Nanobody substitutions at a mixed polar and hydrophobic site on a DUF1652 protein

The site on this DUF1652 domain-containing protein posed a problem of mixed chemistry. Exposed aliphatic and aromatic side chains lay beside acidic, basic and neutral polar groups, so a binder had to cover greasy surface while accommodating groups normally solvated by water. All structures and binding effects described here were computed, not measured.

Target sequence: MNAPLRVNEALLIADHAFEPFQCVAWDAPNGTGELSLAVIDRTSTRIGAKQVSSRIYSDPAQWASLIEEVRAELCEKGYDLQPWSMPK

Starting nanobody sequence: QVQLVESGGALVQPGGSLRLSCAASGRTSSILIMRWYRQAPGKEREWVAYINLQTGSTLYEDSVKGRFTISRDDARNTVYLQMNSLKPEDTAVYYCAAIVIEDDRLYDYWGQGTQVTVSS

This is the structural model for those sequences.
Amino acid sequence: MNAPLRVNEALLIADHAFEPFQCVAWDAPNGTGELSLAVIDRTSTRIGAKQVSSRIYSDPAQWASLIEEVRAELCEKGYDLQPWSMPK
Amino acid sequence: QVQLVESGGALVQPGGSLRLSCAASGRTSSILIMRWYRQAPGKEREWVAYINLQTGSTLYEDSVKGRFTISRDDARNTVYLQMNSLKPEDTAVYYCAAIVIEDDRLYDYWGQGTQVTVSS
């Protein structure tokens, strides 16, 4: 995969990458152009958080690396995630 | 702030179908996720289904997969739960909940619930 990701494509990828938990995003406060990203468990507790630029989430290789980093952080905290790999 | 109102709960026979509605009002453009939960008498509230309004992605609790479908009508700010092949075990008060973004913080809003009873 070598085409840039649109934001909706990037968010869908992230949403599936953190199953059984949910992933949401919103514009970071005031003028950065970054997204705030949160991973949320079934009780609405934020279990992970990241701020990410379009340079990262639009590049499939960089997006995959960031997602794997967040997944590793969650696993280190004791959360069990479904197996995942970056879609083609 | 967001308000949620569930409706559509009823008494139905096993094998029957029912559609629940969750109507949202207020700052509905801030809603990121809608979820359905249920609570049977004497039991803890359990998650049933979720829809990510940003991606369209849905996920279901294992015991309802293939029988329940969550969907949305953006024009009416309403999320639905279509429940087919209903079983006595589905008897519960059903709640909708929303995860809302306000000022860079996430908030939960809950409806008051609607009763579903599955009985022969």

Residues were numbered sequentially along each chain, not by an antibody scheme, and belong to the binder unless assigned to the target. Each variant was built on and compared with the baseline, the best design up to that point.

The predicted binding outlook for L32→G, Y50→W, S57→R and L106→A together was negative. R57 formed salt bridges with target D15 and E19, but W50 lacked the tyrosine's hydrogen bond to target D15. Shortening the leucines removed their contacts with target V24, W26 and I40. These losses may have outweighed the new charge pairing, although no substitution was isolated.

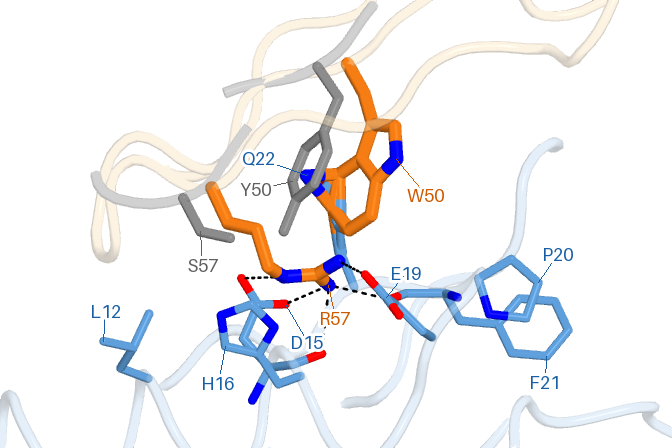
S57→R and Y50→W near target D15, H16, E19 and Q22, with old side chains in gray, new ones in orange and target residues in blue. Only one of the repeated predictions is pictured each time, with dashes for its possible hydrogen bonds; some don't hold up in repeat predictions, and the text doesn't count them.

With D104→N in place in CDR3, the target was predicted to be engaged about as well as by the baseline. The amide preserved the hydrogen bond to target W26 and the contact with target P29, suggesting that the negative charge was dispensable. D104 was retained.

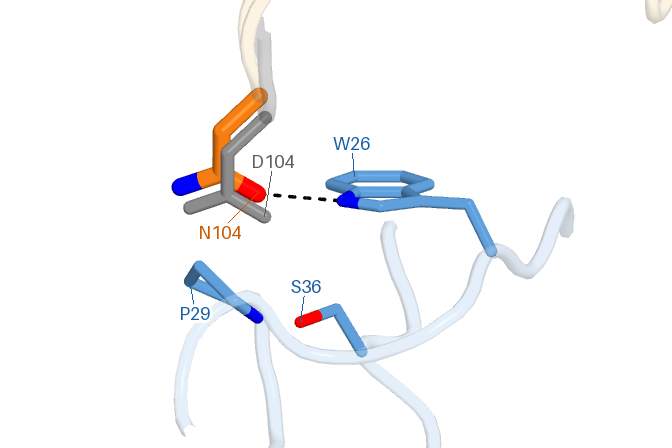
D104→N beside target W26 and P29.

The computed verdict on L59→I in CDR2 was essentially unchanged binding. The side chain rested against target E19 instead of P20, and S57 lost its hydrogen bond to target H16. The substitution was not adopted.

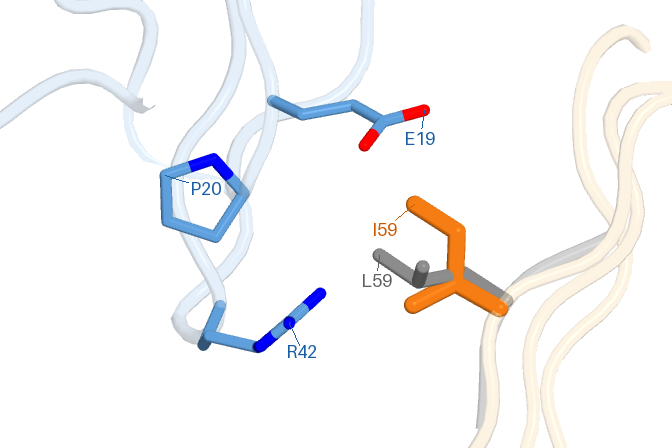
L59→I near target E19, P20 and R42.

For T55→N in CDR2, the modelled outlook was strongly negative. Threonine had touched target L11 and L12 while hydrogen bonding to target D15, whereas asparagine kept only the L12 contact. Neighboring N52 and S57 also lost interactions. Threonine's methyl and hydroxyl groups probably suited this partly greasy, partly acidic helix better than an amide did.

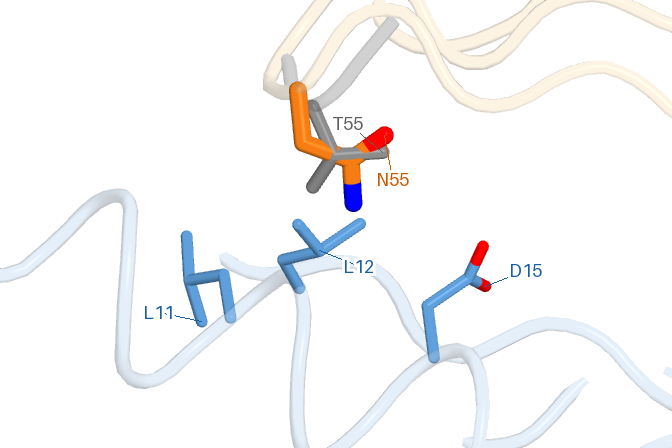
T55→N beside target L11, L12 and D15.

With I101→Y in CDR3, predicted engagement was worse than for the baseline. Both side chains lay against target W26, but the hydrogen bond from D104 to that tryptophan disappeared. The larger ring may have disturbed the loop's fit.

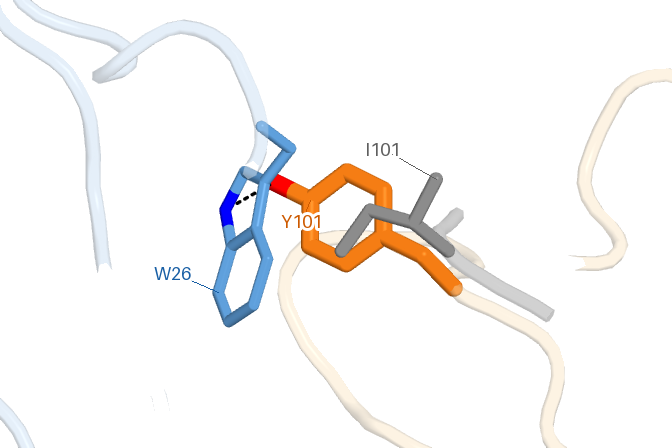
I101→Y beside target W26.

The verdict on R35→L in CDR1 was greatly reduced predicted binding. Arginine had hydrogen bonded to target Q22 and S44 and to the backbone of target D41 and R42, which a leucine side chain cannot do. The variant could not be placed reliably on the target, so its own contacts remained uncertain.

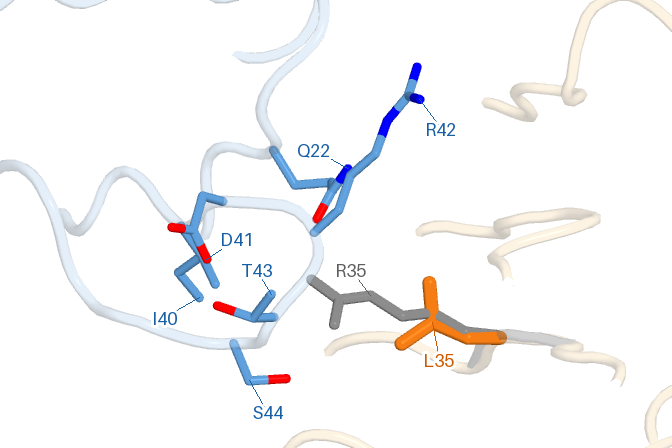
R35→L, laid onto the earlier design's pose, near target Q22, D41, R42 and S44.

The computed outlook for S57→H in CDR2 was positive. Serine had hydrogen bonded to target D15 and H16. Histidine kept those bonds, added one to target E19 and nestled against the same residues, while L59 also reached E19. A ring offering both surface and polar nitrogens appeared to fill this space better, and the variant became the baseline.

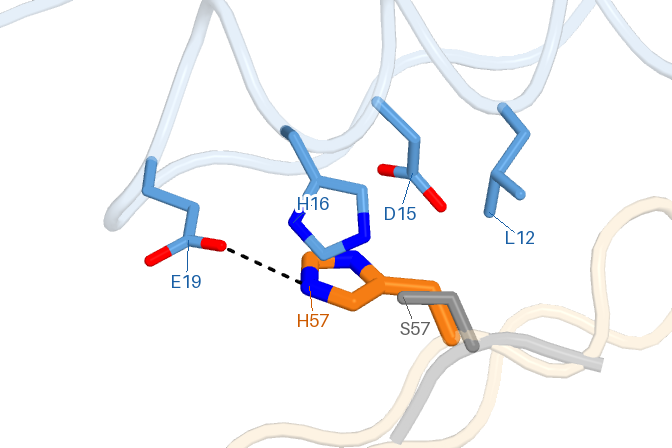
S57→H near target D15, H16 and E19.

With Q54→F in CDR2, the modelled nanobody engaged the target better than the baseline did. A hydrogen bond to the backbone of target A25 gave way to ring contacts with V7, N8 and L11 on the target helix. Y50, N52 and H57 each lost an interaction with target D15, but covering nonpolar surface apparently more than compensated. F54 was carried forward with H57.

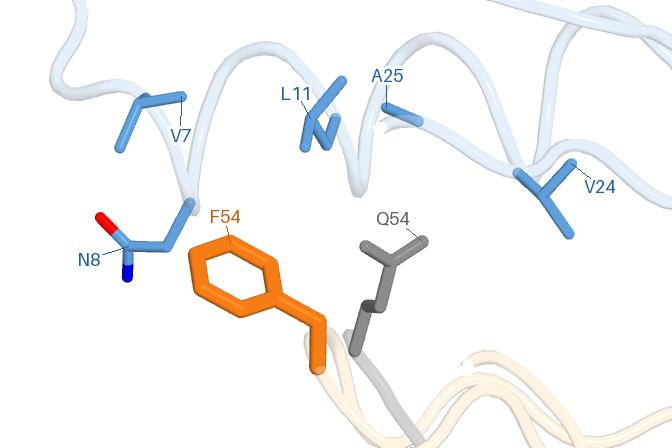
Q54→F among target V7, N8, L11 and A25.

The predicted verdict on R35→L, made on this new baseline, was much weaker binding. Leucine only grazed target Q22, giving up arginine's hydrogen bonds to target Q22, S44 and the D41 backbone. D108 also lost its bond to target S44. A hydrocarbon side chain seemed poorly matched to this polar patch.

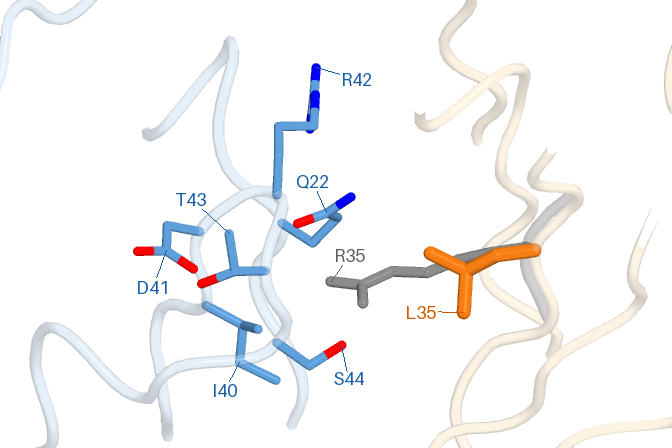
R35→L near target Q22, D41, R42 and S44.

The modelled outlook for L32→N, Y50→D, F54→T and I99→L together was strongly negative. Positions 32, 50 and 99 kept their partners, but T54 made no persistent contact. T55 lost touch with target L11, as did L106 with target W26, and R35 no longer bonded to target Q22. Removal of the F54 ring plausibly contributed, though its share could not be separated.

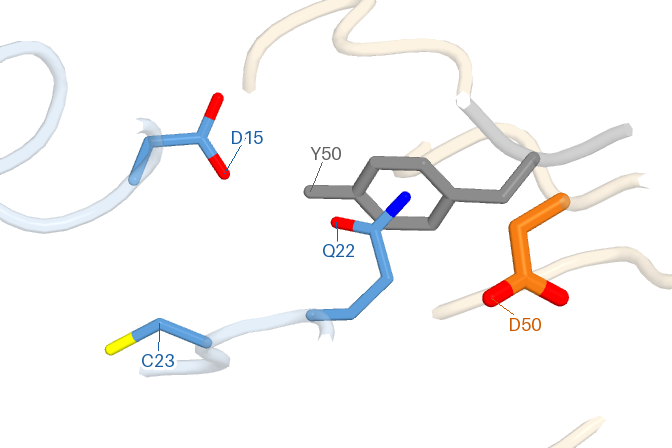
Y50→D near target D15, Q22 and C23.

With L106→D in CDR3, computed engagement fell far below the baseline. Leucine had covered target V24 and W26. Aspartate still touched the tryptophan and formed a salt bridge with target R46, but that pairing probably could not repay the cost of placing a charge against hydrophobic surface.

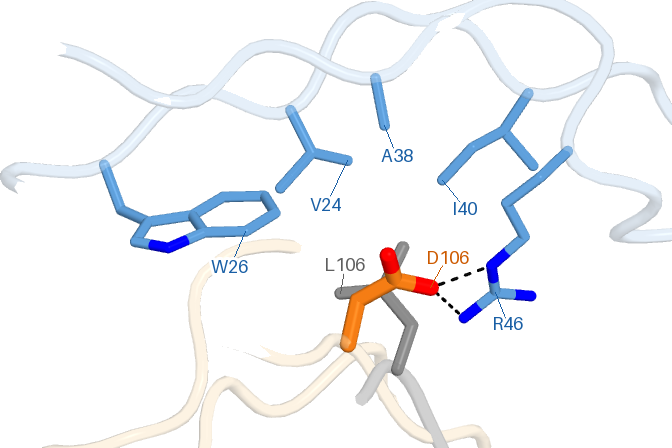
L106→D among target V24, W26, I40 and R46.

The verdict on D104→S was a large predicted loss of binding. Aspartate's hydrogen bond to target W26 and its contact with target P29 were replaced by glancing contacts. Because asparagine had been tolerated, serine's shorter reach was a likelier cause than its lack of charge.

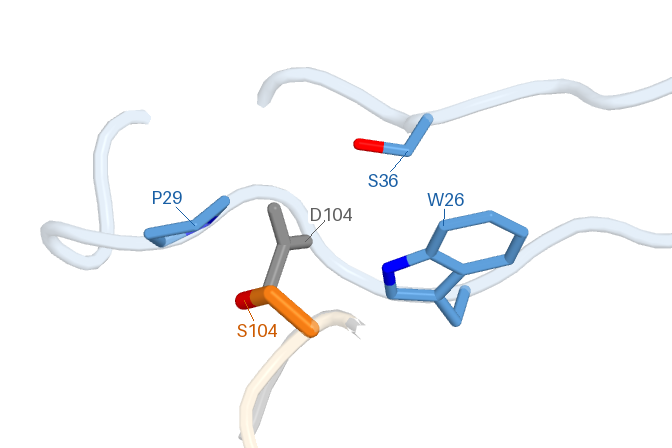
D104→S beside target W26 and P29.

For H57→G, the predicted outlook was strongly negative. Histidine had rested against target L12, D15, H16 and E19, hydrogen bonding to the last, whereas glycine scarcely reached the helix. Y50 and N52 regained interactions with target D15, apparently too little to replace the missing side chain.

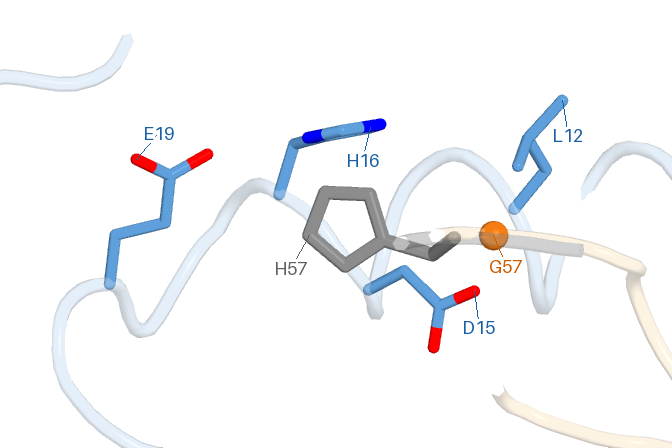
H57→G near target L12, D15, H16 and E19.

With R35→Q in place, the target was expected to be bound far less well than by the baseline. Glutamine kept the hydrogen bond to target Q22 but did not reach target D41, R42 or S44. A shorter polar group seemed insufficient in this background.

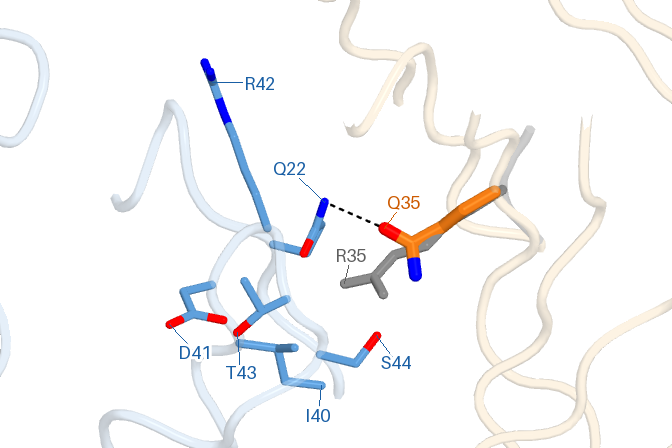
R35→Q near target Q22, D41, R42 and S44.

The computed verdict on I33→A, I99→L, I101→P and D104→N together was improved binding. A33 largely withdrew from target V24, while L99 reached it and kept target I40. P101 stayed against target W26, which L32 now touched too. N104 traded the contacts with target W26 and P29 for a backbone hydrogen bond to target R46. Elsewhere, Y50 gained a bond to the target C23 backbone, while R35 and N52 lost theirs to target D41 and D15, respectively. Proline may have favored a better-fitting CDR3 shape, but no single substitution could be credited. All four entered the baseline.

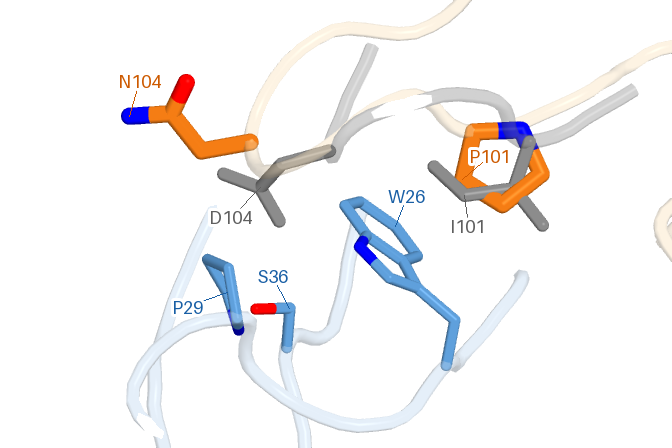
D104→N and I101→P near target W26 and P29.

The modelled outlook for H57→F was neutral. Phenylalanine gave up the hydrogen bond to target E19 but lay against target L12, D15, H16 and E19, and N52 regained its bond to target D15. This suggested that a ring's bulk mattered more here than its polarity. H57 was retained.

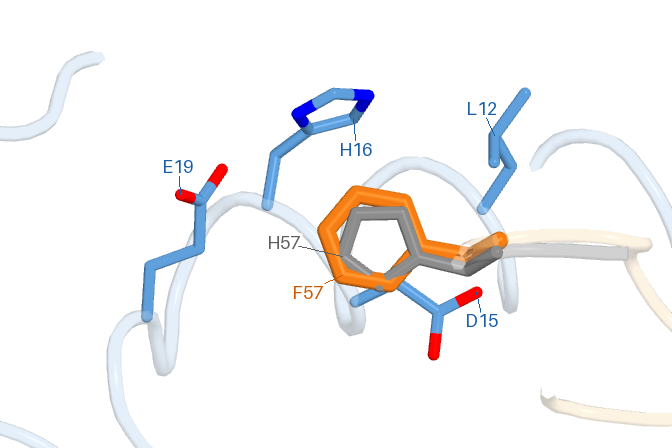
H57→F near target L12, D15, H16 and E19.

With R35→L, Y50→S, T55→M and R105→D in place, predicted engagement was far worse than for the baseline. L35 made no lasting contact, and M55 covered the helix without threonine's hydrogen bond to target D15. S50 bonded to target Q22 and D105 formed a salt bridge with target R46, but these gains did not compensate. The earlier leucine variants made position 35 a likely contributor.

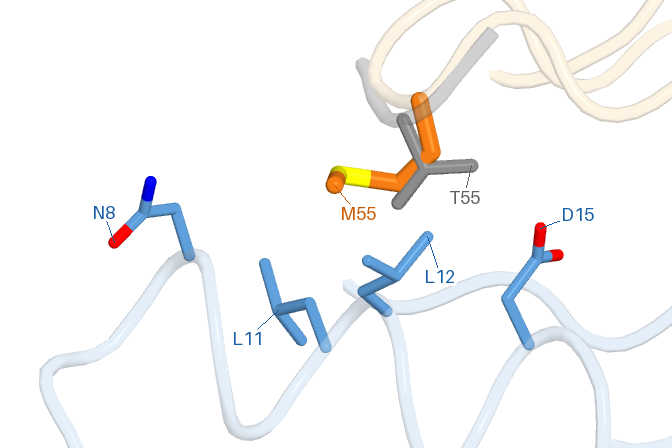
T55→M beside target N8, L11, L12 and D15.

The verdict on R35→N was roughly unchanged predicted binding, and R35 was retained. Asparagine kept the hydrogen bond to target Q22 but not to S44, and framework Y37 lost its bond to the target R42 backbone. The contacts did not clearly explain why this was tolerated when glutamine had not been, although arginine's network was already smaller in this baseline.

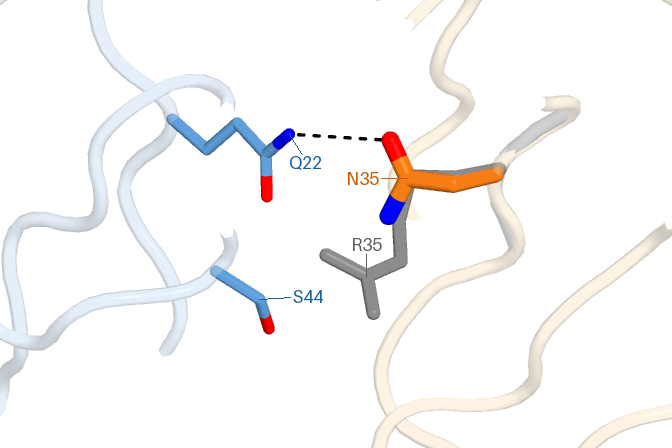
R35→N beside target Q22 and S44.

The best design overall carried I33→A, Q54→F, S57→H, I99→L, I101→P and D104→N. It was predicted to bind far better than the starting nanobody, with a confidently modelled interface.

Final sequence: QVQLVESGGALVQPGGSLRLSCAASGRTSSILAMRWYRQAPGKEREWVAYINLFTGHTLYEDSVKGRFTISRDDARNTVYLQMNSLKPEDTAVYYCAALVPEDNRLYDYWGQGTQVTVSS

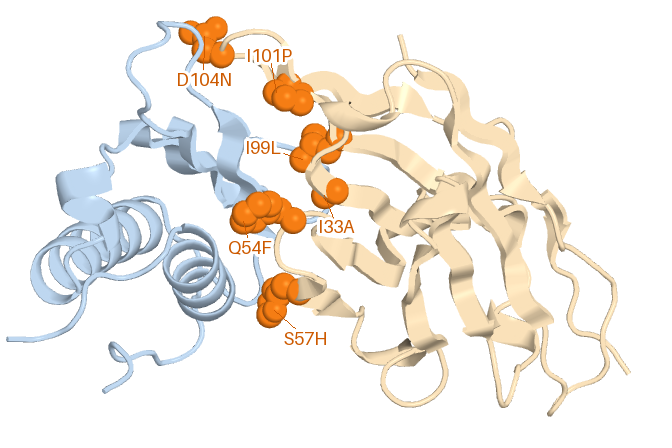
The final complex, with the target in pale blue, the binder in pale orange and side chains that differ from the start as orange spheres.

Along the target helix, the predictions favored an aromatic residue at binder position 54 over target V7 and L11, threonine at 55 between the target's leucines and D15, and histidine or phenylalanine at 57 beside target H16 and E19. Over target V24, W26 and I40, they favored aliphatic cover from L32, L99, P101 and L106, although L99 and P101 were beneficial only as part of a group. Position 104 accepted aspartate or asparagine. The polar patch around target Q22 and S44 was served most consistently by R35, supported by Y37, Y50 and D108, with asparagine tolerated at 35 in the final background. The predictions argued against leucine or glutamine at 35, asparagine at 55, glycine at 57, tyrosine at 101, serine at 104, and trading the hydrophobic contact at 106 for a salt bridge.